A binder for this site on a winged helix-turn-helix transcriptional regulator from a Clostridiales bacterium faces a mixed surface. Its helices present leucine, valine and tyrosine, which invite nonpolar packing, beside acidic and basic groups that are costly to bury without partners.

Target sequence: MDNQMLRKASRMLKTMADPTRLRILLVLGEGEISVKELCEQLGMEQSAISHQLSVLRRERLVTSRRQGRNSLYAPCDHHIYTLIDQVREHVEEL

Starting nanobody: QVQLQESGGGLVQPGGSLRLSCAASGDVSKIFSSGWYRQSPGKQRELVATIFVFGLKFHVYSVKGRFTISRENAKNAWYLQMNSLKPEDTGVYYCHARDFSGERSWGQGTQVTVSS

A model of the two together, with the target as the first chain:
């Protein structure tokens, strides 16, 4: 049981550690955004962004919903931004 | 509880330049992203540019190459340098911040008018 939880935690951290996925999470902190807008903000191809979003969604870091013909993405919860704040604080430590 | 104050708006001819400033006070160490939104007459408020923690910047396509966001951490301030202004850039510009708790803060808005 403890090993299973540790593996889940490790997998989540590995998923967040990728620079591209971290940039996606930062942009999503502004609220719901379409794949098109993510591509524009990050300067990336739609297939690459879609792949990264599928990884993030599988690990339950982001959610999506359909609005008309668009898929809108958002963070699953607020916890990851608290974690990012602690990482920022540590990196800025003198 | 971040308080924001804009300055630098005004009237300018097409092709001109303006620099908007936003001063932040309060819990400024918790700022996750800093940015600018604008609202043109009869339209919804839209994102113009954002600077995130770790230095990631974004400018919407319509202003890319003309507008530049920057942040001065020592002063808890960020700026929007607006060059090659067009009549469609006319609107009320709001500085915006989001903290790590998810709380949003807005300035009062500053009018930018580009007259043809």
């Amino acid at each position: 049981m403890d090993n299973q939880m540790l593996r889940k935690a490790s997998r989540m951290l590995k998923t967040m550690a990728d620079p591209t996925r971290l940039r996606i999470l930062l942009v999503l902190g502004e609220g719901e955004i379409s794949v098109k807008e993510l591509c524009e903000q990050l300067g990336m191809e739609q297939s690459a962004i879609s792949h990264q979003l599928s990884v993030l969604r599988r690990e339950r870091l982001v959610t999506s919903r359909r609005q008309g013909r668009n898929s809108l993405y958002a963070p699953c919860d607020h916890h990851i931004y608290t974690l990012i704040d602690q990482v920022r604080e540590h990196v800025e430590e003198l | 509880q971040v308080q924001l104050q804009e300055s630098g708006g005004g009237l300018v001819q097409p092709g001109g330049s303006l620099r908007l400033s936003c001063a932040a006070s309060g819990d400024v160490s918790k700022i996750f992203s800093s940015g600018w939104y604008r609202q043109s007459p009869g339209k919804q408020r839209e994102l113009v540019a954002t600077i995130f923690v770790f230095g990631l910047k974004f400018h919407v396509y319509s202003v890319k190459g003309r507008f530049t966001i920057s942040r001065e951490n020592a002063k808890n301030a960020w700026y929007l340098q607006m060059n090659s202004l067009k009549p469609e850039d006319t609107g009320v510009y709001y500085c915006h911040a989001r903290d790590f708790s998810g709380e949003r803060s807005w300035g009062q808005g500053t009018q930018v008018t580009v007259s043809s």

Residues are numbered sequentially along each chain, not by an antibody scheme, and every mutation is in the binder. All structures and binding effects here are computed predictions, not laboratory measurements. Each mutant is built on and compared with the running best, initially the starting nanobody.

## Mutant 1

F32->Y/F100->W enlarges two rings. In CDR1, F32 rests on target L26, G29 and Y81; in CDR3, F100 meets target Y81, I84, D85 and R88. The pair is predicted to be harmful and is dropped. No reliable pose emerges, so crowding around target Y81 is only a guess.

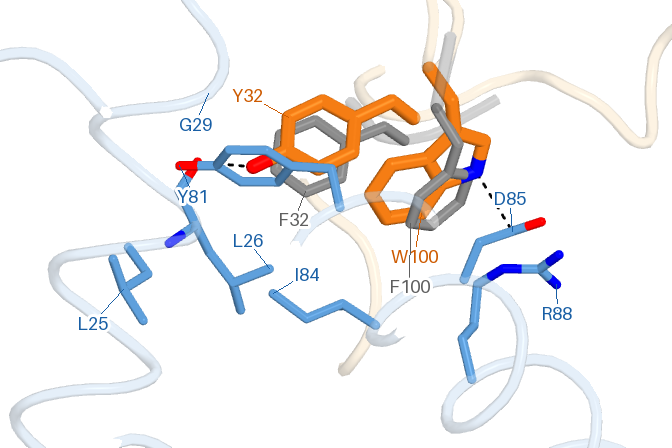
F32->Y/F100->W with target L26, Y81 and I84; old side chains are gray, new ones orange and target residues blue. Each close-up shows one of several predicted models, with close polar atoms joined by dashes; only those that persist from model to model count as bonds in the text.

## Mutant 2

S101->R/G102->L changes CDR3 residues that lack steady target contacts. Predicted affinity rises, making this the running best. R101 reaches target H78, while L102 covers target G29, H78 and Y81. The added packing probably helps, though neither mutation is tested alone.

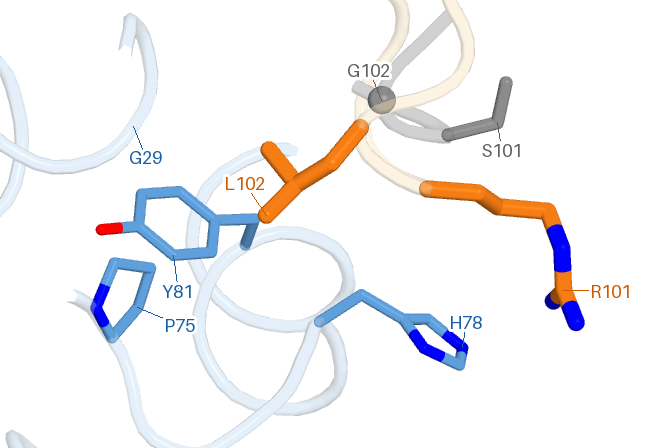
S101->R/G102->L beside target G29, H78 and Y81.

## Mutant 3

F54->I/F100->Y alters the CDR2 ring lying on target I84 and R88, and the CDR3 ring on target Y81, I84 and D85. Predicted affinity falls, and both are discarded. Y100 keeps its partners and adds a backbone hydrogen bond to target T82, but I54 shifts to target R23 and L26. Binder K30 also nears target R88, so lost packing and charge repulsion may both contribute.

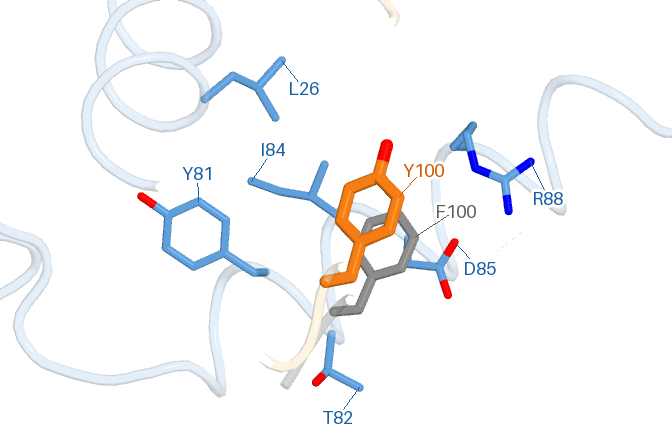
F100->Y among target Y81, T82, I84 and D85.

## Mutant 4

F58->T removes a CDR2 ring touching target V27, I33, E37 and Q41. Predicted affinity rises sharply, giving a new running best. T58 packs against target Q41 and hydrogen-bonds to it, and binder F100 regains target R88. A small hydroxyl-bearing residue apparently suits this partly polar patch better than a broad ring.

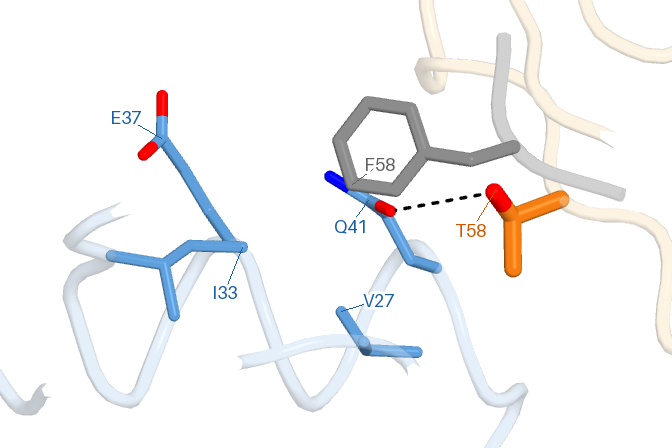
F58->T near target V27, I33, E37 and Q41.

## Mutant 5

In S29->P/L102->Y, the CDR1 serine only grazes target R88, while the leucine covers target G29, H78 and Y81. The change is predicted to be harmless, but without a gain it is not kept. P29 makes no lasting contact and Y102 retains the leucine's partners, suggesting room for either side chain.

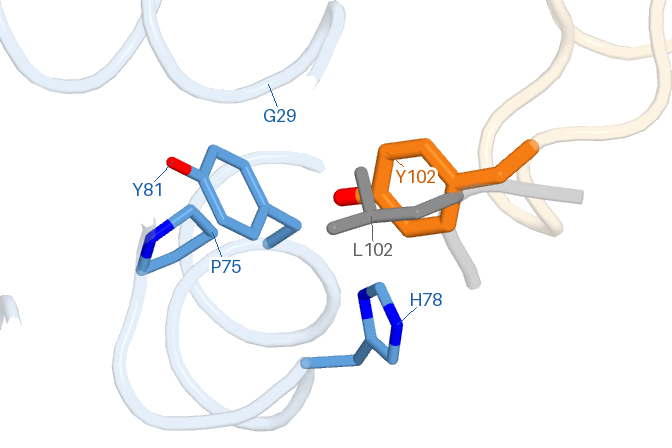
L102->Y against target G29, H78 and Y81.

## Mutant 6

F32->L/F54->L replaces the rings on target L26, G29 and Y81 and on target I84 and R88. Predicted affinity falls steeply, and the running best stands. L32 keeps only target Y81, and L54 only target R88. The leucines probably cover too little nonpolar surface.

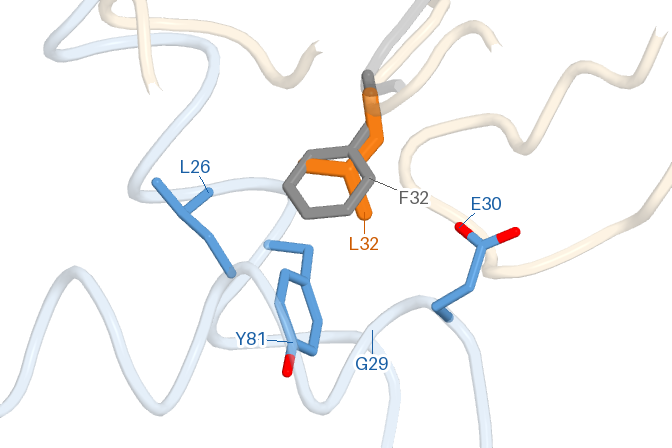
F32->L with target L26, G29, E30 and Y81.

## Mutant 7

F32->L/S33->A again changes the ring on target L26, G29 and Y81, along with a neighbor that hydrogen-bonds to target E30. Predicted affinity holds about level, so the pair is not adopted. L32 touches target G29 and Y81, and A33 just brushes target E30. Binder R104 forms a salt bridge with that glutamate, perhaps offsetting the losses.

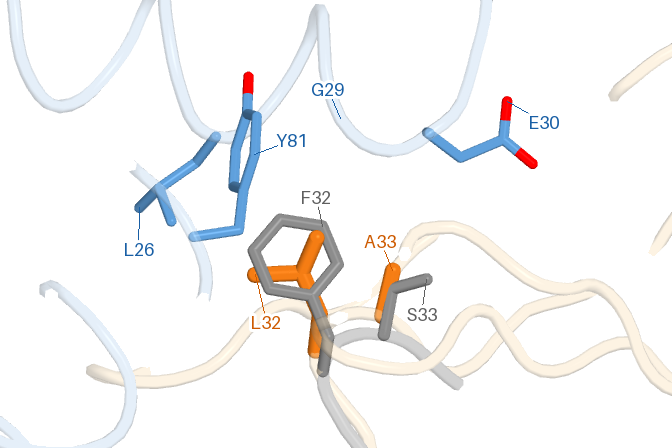
F32->L/S33->A near target L26, G29, E30 and Y81.

## Mutant 8

F32->L alone tests the ring's packing against target L26, G29 and Y81. It is predicted to be harmful and is set aside. Only the contact with target Y81 survives, suggesting that the ring's breadth matters. By comparison, S33->A compensates in mutant 7, whereas F54->L deepens the loss in mutant 6.

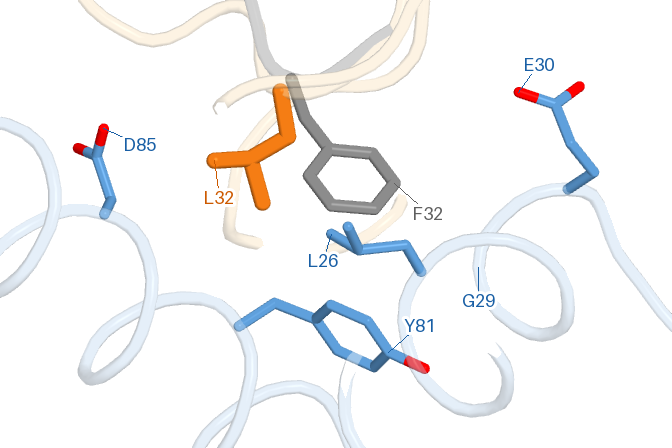
F32->L beside target L26, G29 and Y81.

## Mutant 9

V53->W/R98->Y replaces a CDR2 valine on target R88 and a CDR3 arginine that packs on target E30 and bonds to its backbone. A large fall in predicted affinity rules the pair out. W53 still meets target R88, and Y98 contacts target G29 and E30, but binder F54 leaves target I84 and R88. Tryptophan may displace its neighbor, and losing a positive charge near the glutamate could also hurt.

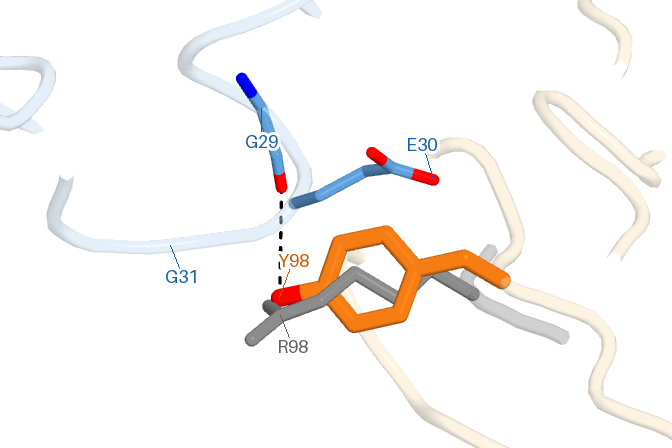
R98->Y beside target G29, E30 and G31.

## Mutant 10

T50->R/R104->I changes CDR2 and CDR3 residues that each skim target E30. The exchange is predicted to be harmless, and the running best stays. I104 makes no steady contact. Binder R50 and R98 form salt bridges with target E30, while binder Y37 and H96 lose their hydrogen bonds to it, plausibly an even trade.

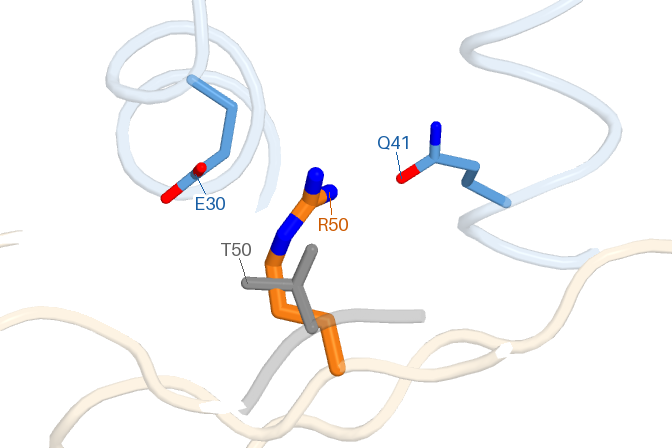
T50->R with target E30 and Q41.

## Mutant 11

T58->Q/H59->T alters the CDR2 threonine hydrogen-bonded to target Q41 and a histidine lightly touching it. Predicted affinity falls, so neither is retained. Q58 packs there without the hydrogen bond, while T59 gains one involving backbone. Glutamine may be too long to reproduce threonine's geometry.

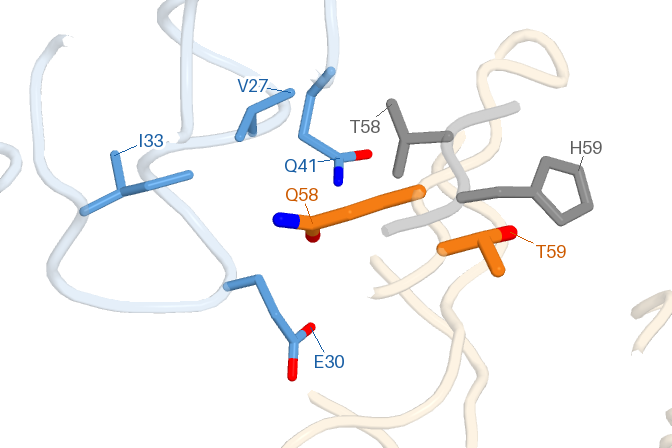
T58->Q/H59->T near target V27, E30, I33 and Q41.

## Mutant 12

F52->H/L102->E puts polar groups where CDR2 packs on target L26, V27 and E30, and CDR3 on target G29, H78 and Y81. This is predicted to be harmful and goes no further. H52 keeps the same partners; E102 hydrogen-bonds to target H78 but leaves the other two. Both probably make poorer covers for nonpolar surface.

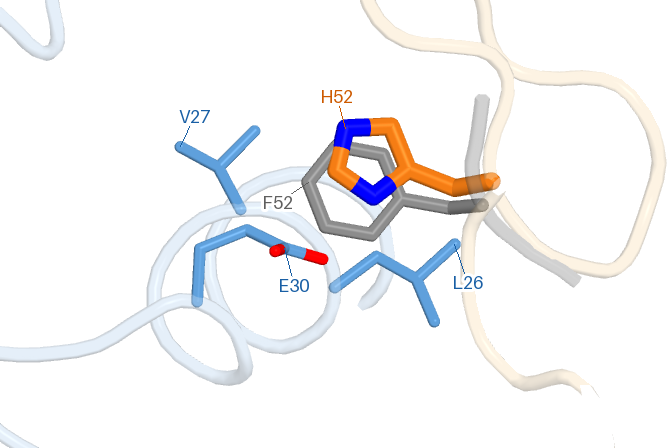
F52->H against target L26, V27 and E30.

## Mutant 13

K57->I/D99->N removes a charge each from CDR2 and CDR3, at positions without steady target contact. The pair is predicted to be helpful and joins the running best. Neither new residue engages the target, but binder R98 gains a salt bridge to target E30. Removing the adjacent aspartate may free that arginine.

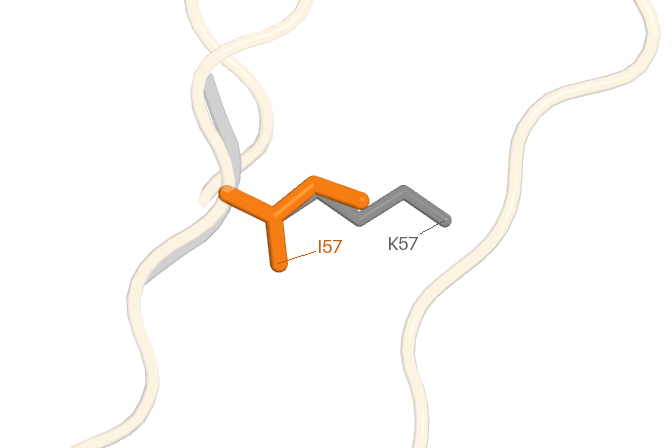
K57->I, with no target residue near enough to draw.

## Mutant 14

S29->D places an acid where serine grazes target R88. Predicted affinity is essentially unchanged, and serine stays. D29 also only grazes the arginine, probably too loosely to profit from the opposite charge.

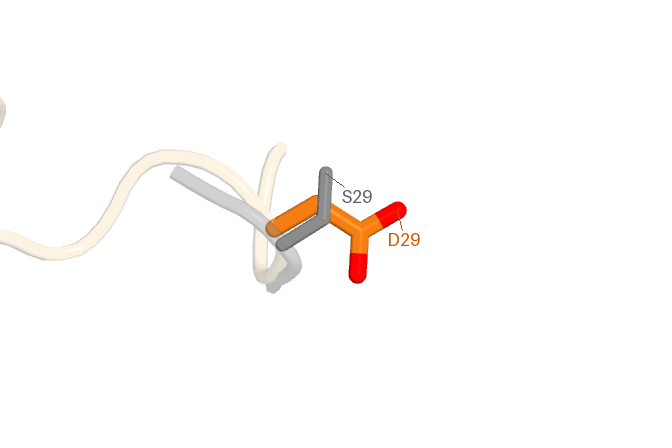
S29->D, with no target residue near enough to draw.

## Mutant 15

V53->H/H96->T changes the valine on target R88 and a CDR3 histidine hydrogen-bonded to target E30. It is predicted to be very harmful and is rejected. H53 adds a hydrogen bond to target R88, but T96 loses contact, and binder R104 replaces R98 in the salt bridge to target E30. Either the ring's bulk or the rearrangement around the glutamate could be responsible.

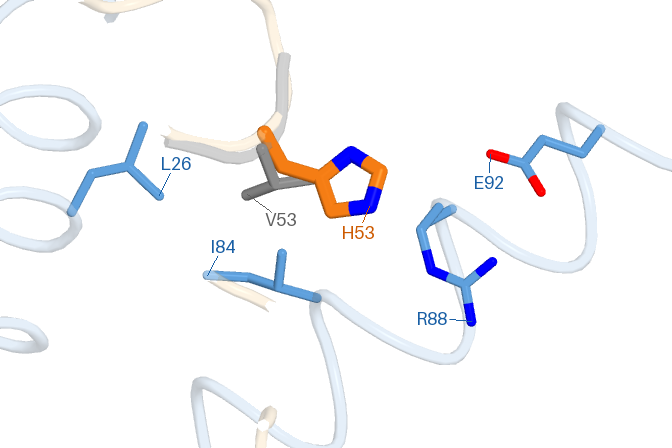
V53->H among target L26, I84, R88 and E92.

## Mutant 16

I31->Y/R98->K/R104->D changes a CDR1 residue without steady contact and two arginines: R98 is salt-bridged and hydrogen-bonded to target E30, which R104 merely brushes. Predicted affinity rises, and all three enter the running best. K98 packs on target G29 and E30, Y31 and D104 make no steady contact, and binder V53 gains target L26. Binder K30 loses its salt bridge to target D85, so the contacts do not readily explain the gain.

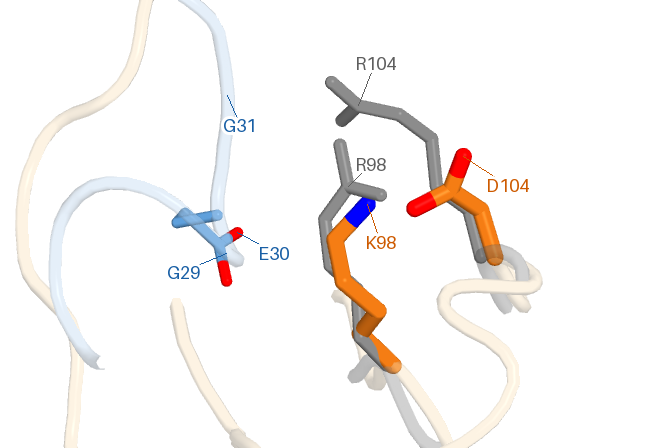
R98->K/R104->D near target G29, E30 and G31.

## Mutant 17

S33->T/K98->R alters the serine hydrogen-bonded to target E30 and the lysine on target G29 and E30. Predicted affinity falls heavily, and the pair is abandoned. R98 bonds to the target backbone and binder T50 to target E30, but binder T33, Y37 and H96 lack bonds to that glutamate. Since alanine is tolerated at 33 in mutant 7, threonine's branching may disturb this cluster, though the arginine could share responsibility.

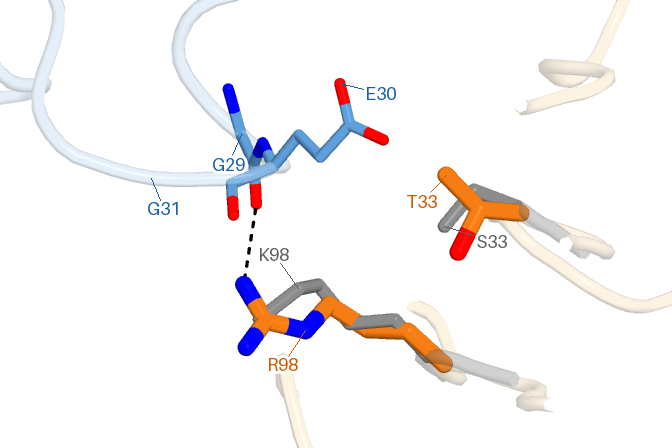
S33->T/K98->R beside target G29, E30 and G31.

## Mutant 18

K30->Y/V53->Y/T58->L replaces a CDR1 lysine on target R88, the valine on target L26 and R88, and the threonine bonded to target Q41. The trio is predicted to be strongly harmful and is not kept. Both tyrosines touch target R88, and Y53 bonds to target E92 but leaves target L26. L58 packs on target V27, E30 and Q41 without a hydrogen bond. Excess bulk and that missing bond are plausible causes.

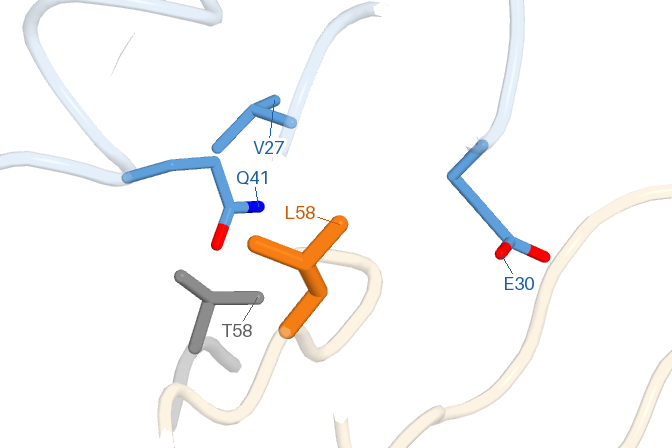
T58->L near target V27, E30 and Q41.

## What the target wants

Mutant 16 is the overall best, with a confidently modelled interface and much higher predicted affinity than the start. It carries I31->Y/K57->I/F58->T/R98->K/D99->N/S101->R/G102->L/R104->D.

Final sequence: QVQLQESGGGLVQPGGSLRLSCAASGDVSKYFSSGWYRQSPGKQRELVATIFVFGLITHVYSVKGRFTISRENAKNAWYLQMNSLKPEDTGVYYCHAKNFRLEDSWGQGTQVTVSS

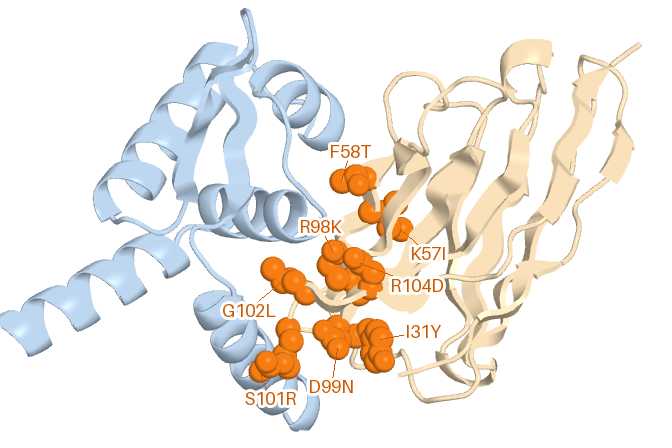
The final complex, with the target pale blue, the binder pale orange and side chains that differ from the start as orange spheres.

The predictions favor phenylalanines at binder positions 32, 52, 54 and 100, covering target L26, V27, Y81, I84 and R88. Evidence is clearest for 32 and 54, since 52 and 100 change only alongside other mutations. Binder L56 adds packing on target R23 and L26, and leucine or tyrosine at 102 covers target G29, H78 and Y81.

At the polar patches, the predictions favor a short hydrogen-bonding residue at binder position 58, with threonine facing target Q41. Target E30 takes hydrogen bonds from binder S33, Y37 and H96, with K98 alongside, although some exchange of partners is tolerated.

They disfavor trimming the central rings, making the nonpolar contacts polar, and putting long or bulky residues at binder position 58. Valine is the safer choice at 53, where every mutant bearing a ring fares much worse, albeit always with other mutations. An extra salt bridge or hydrogen bond does not by itself assure higher predicted affinity.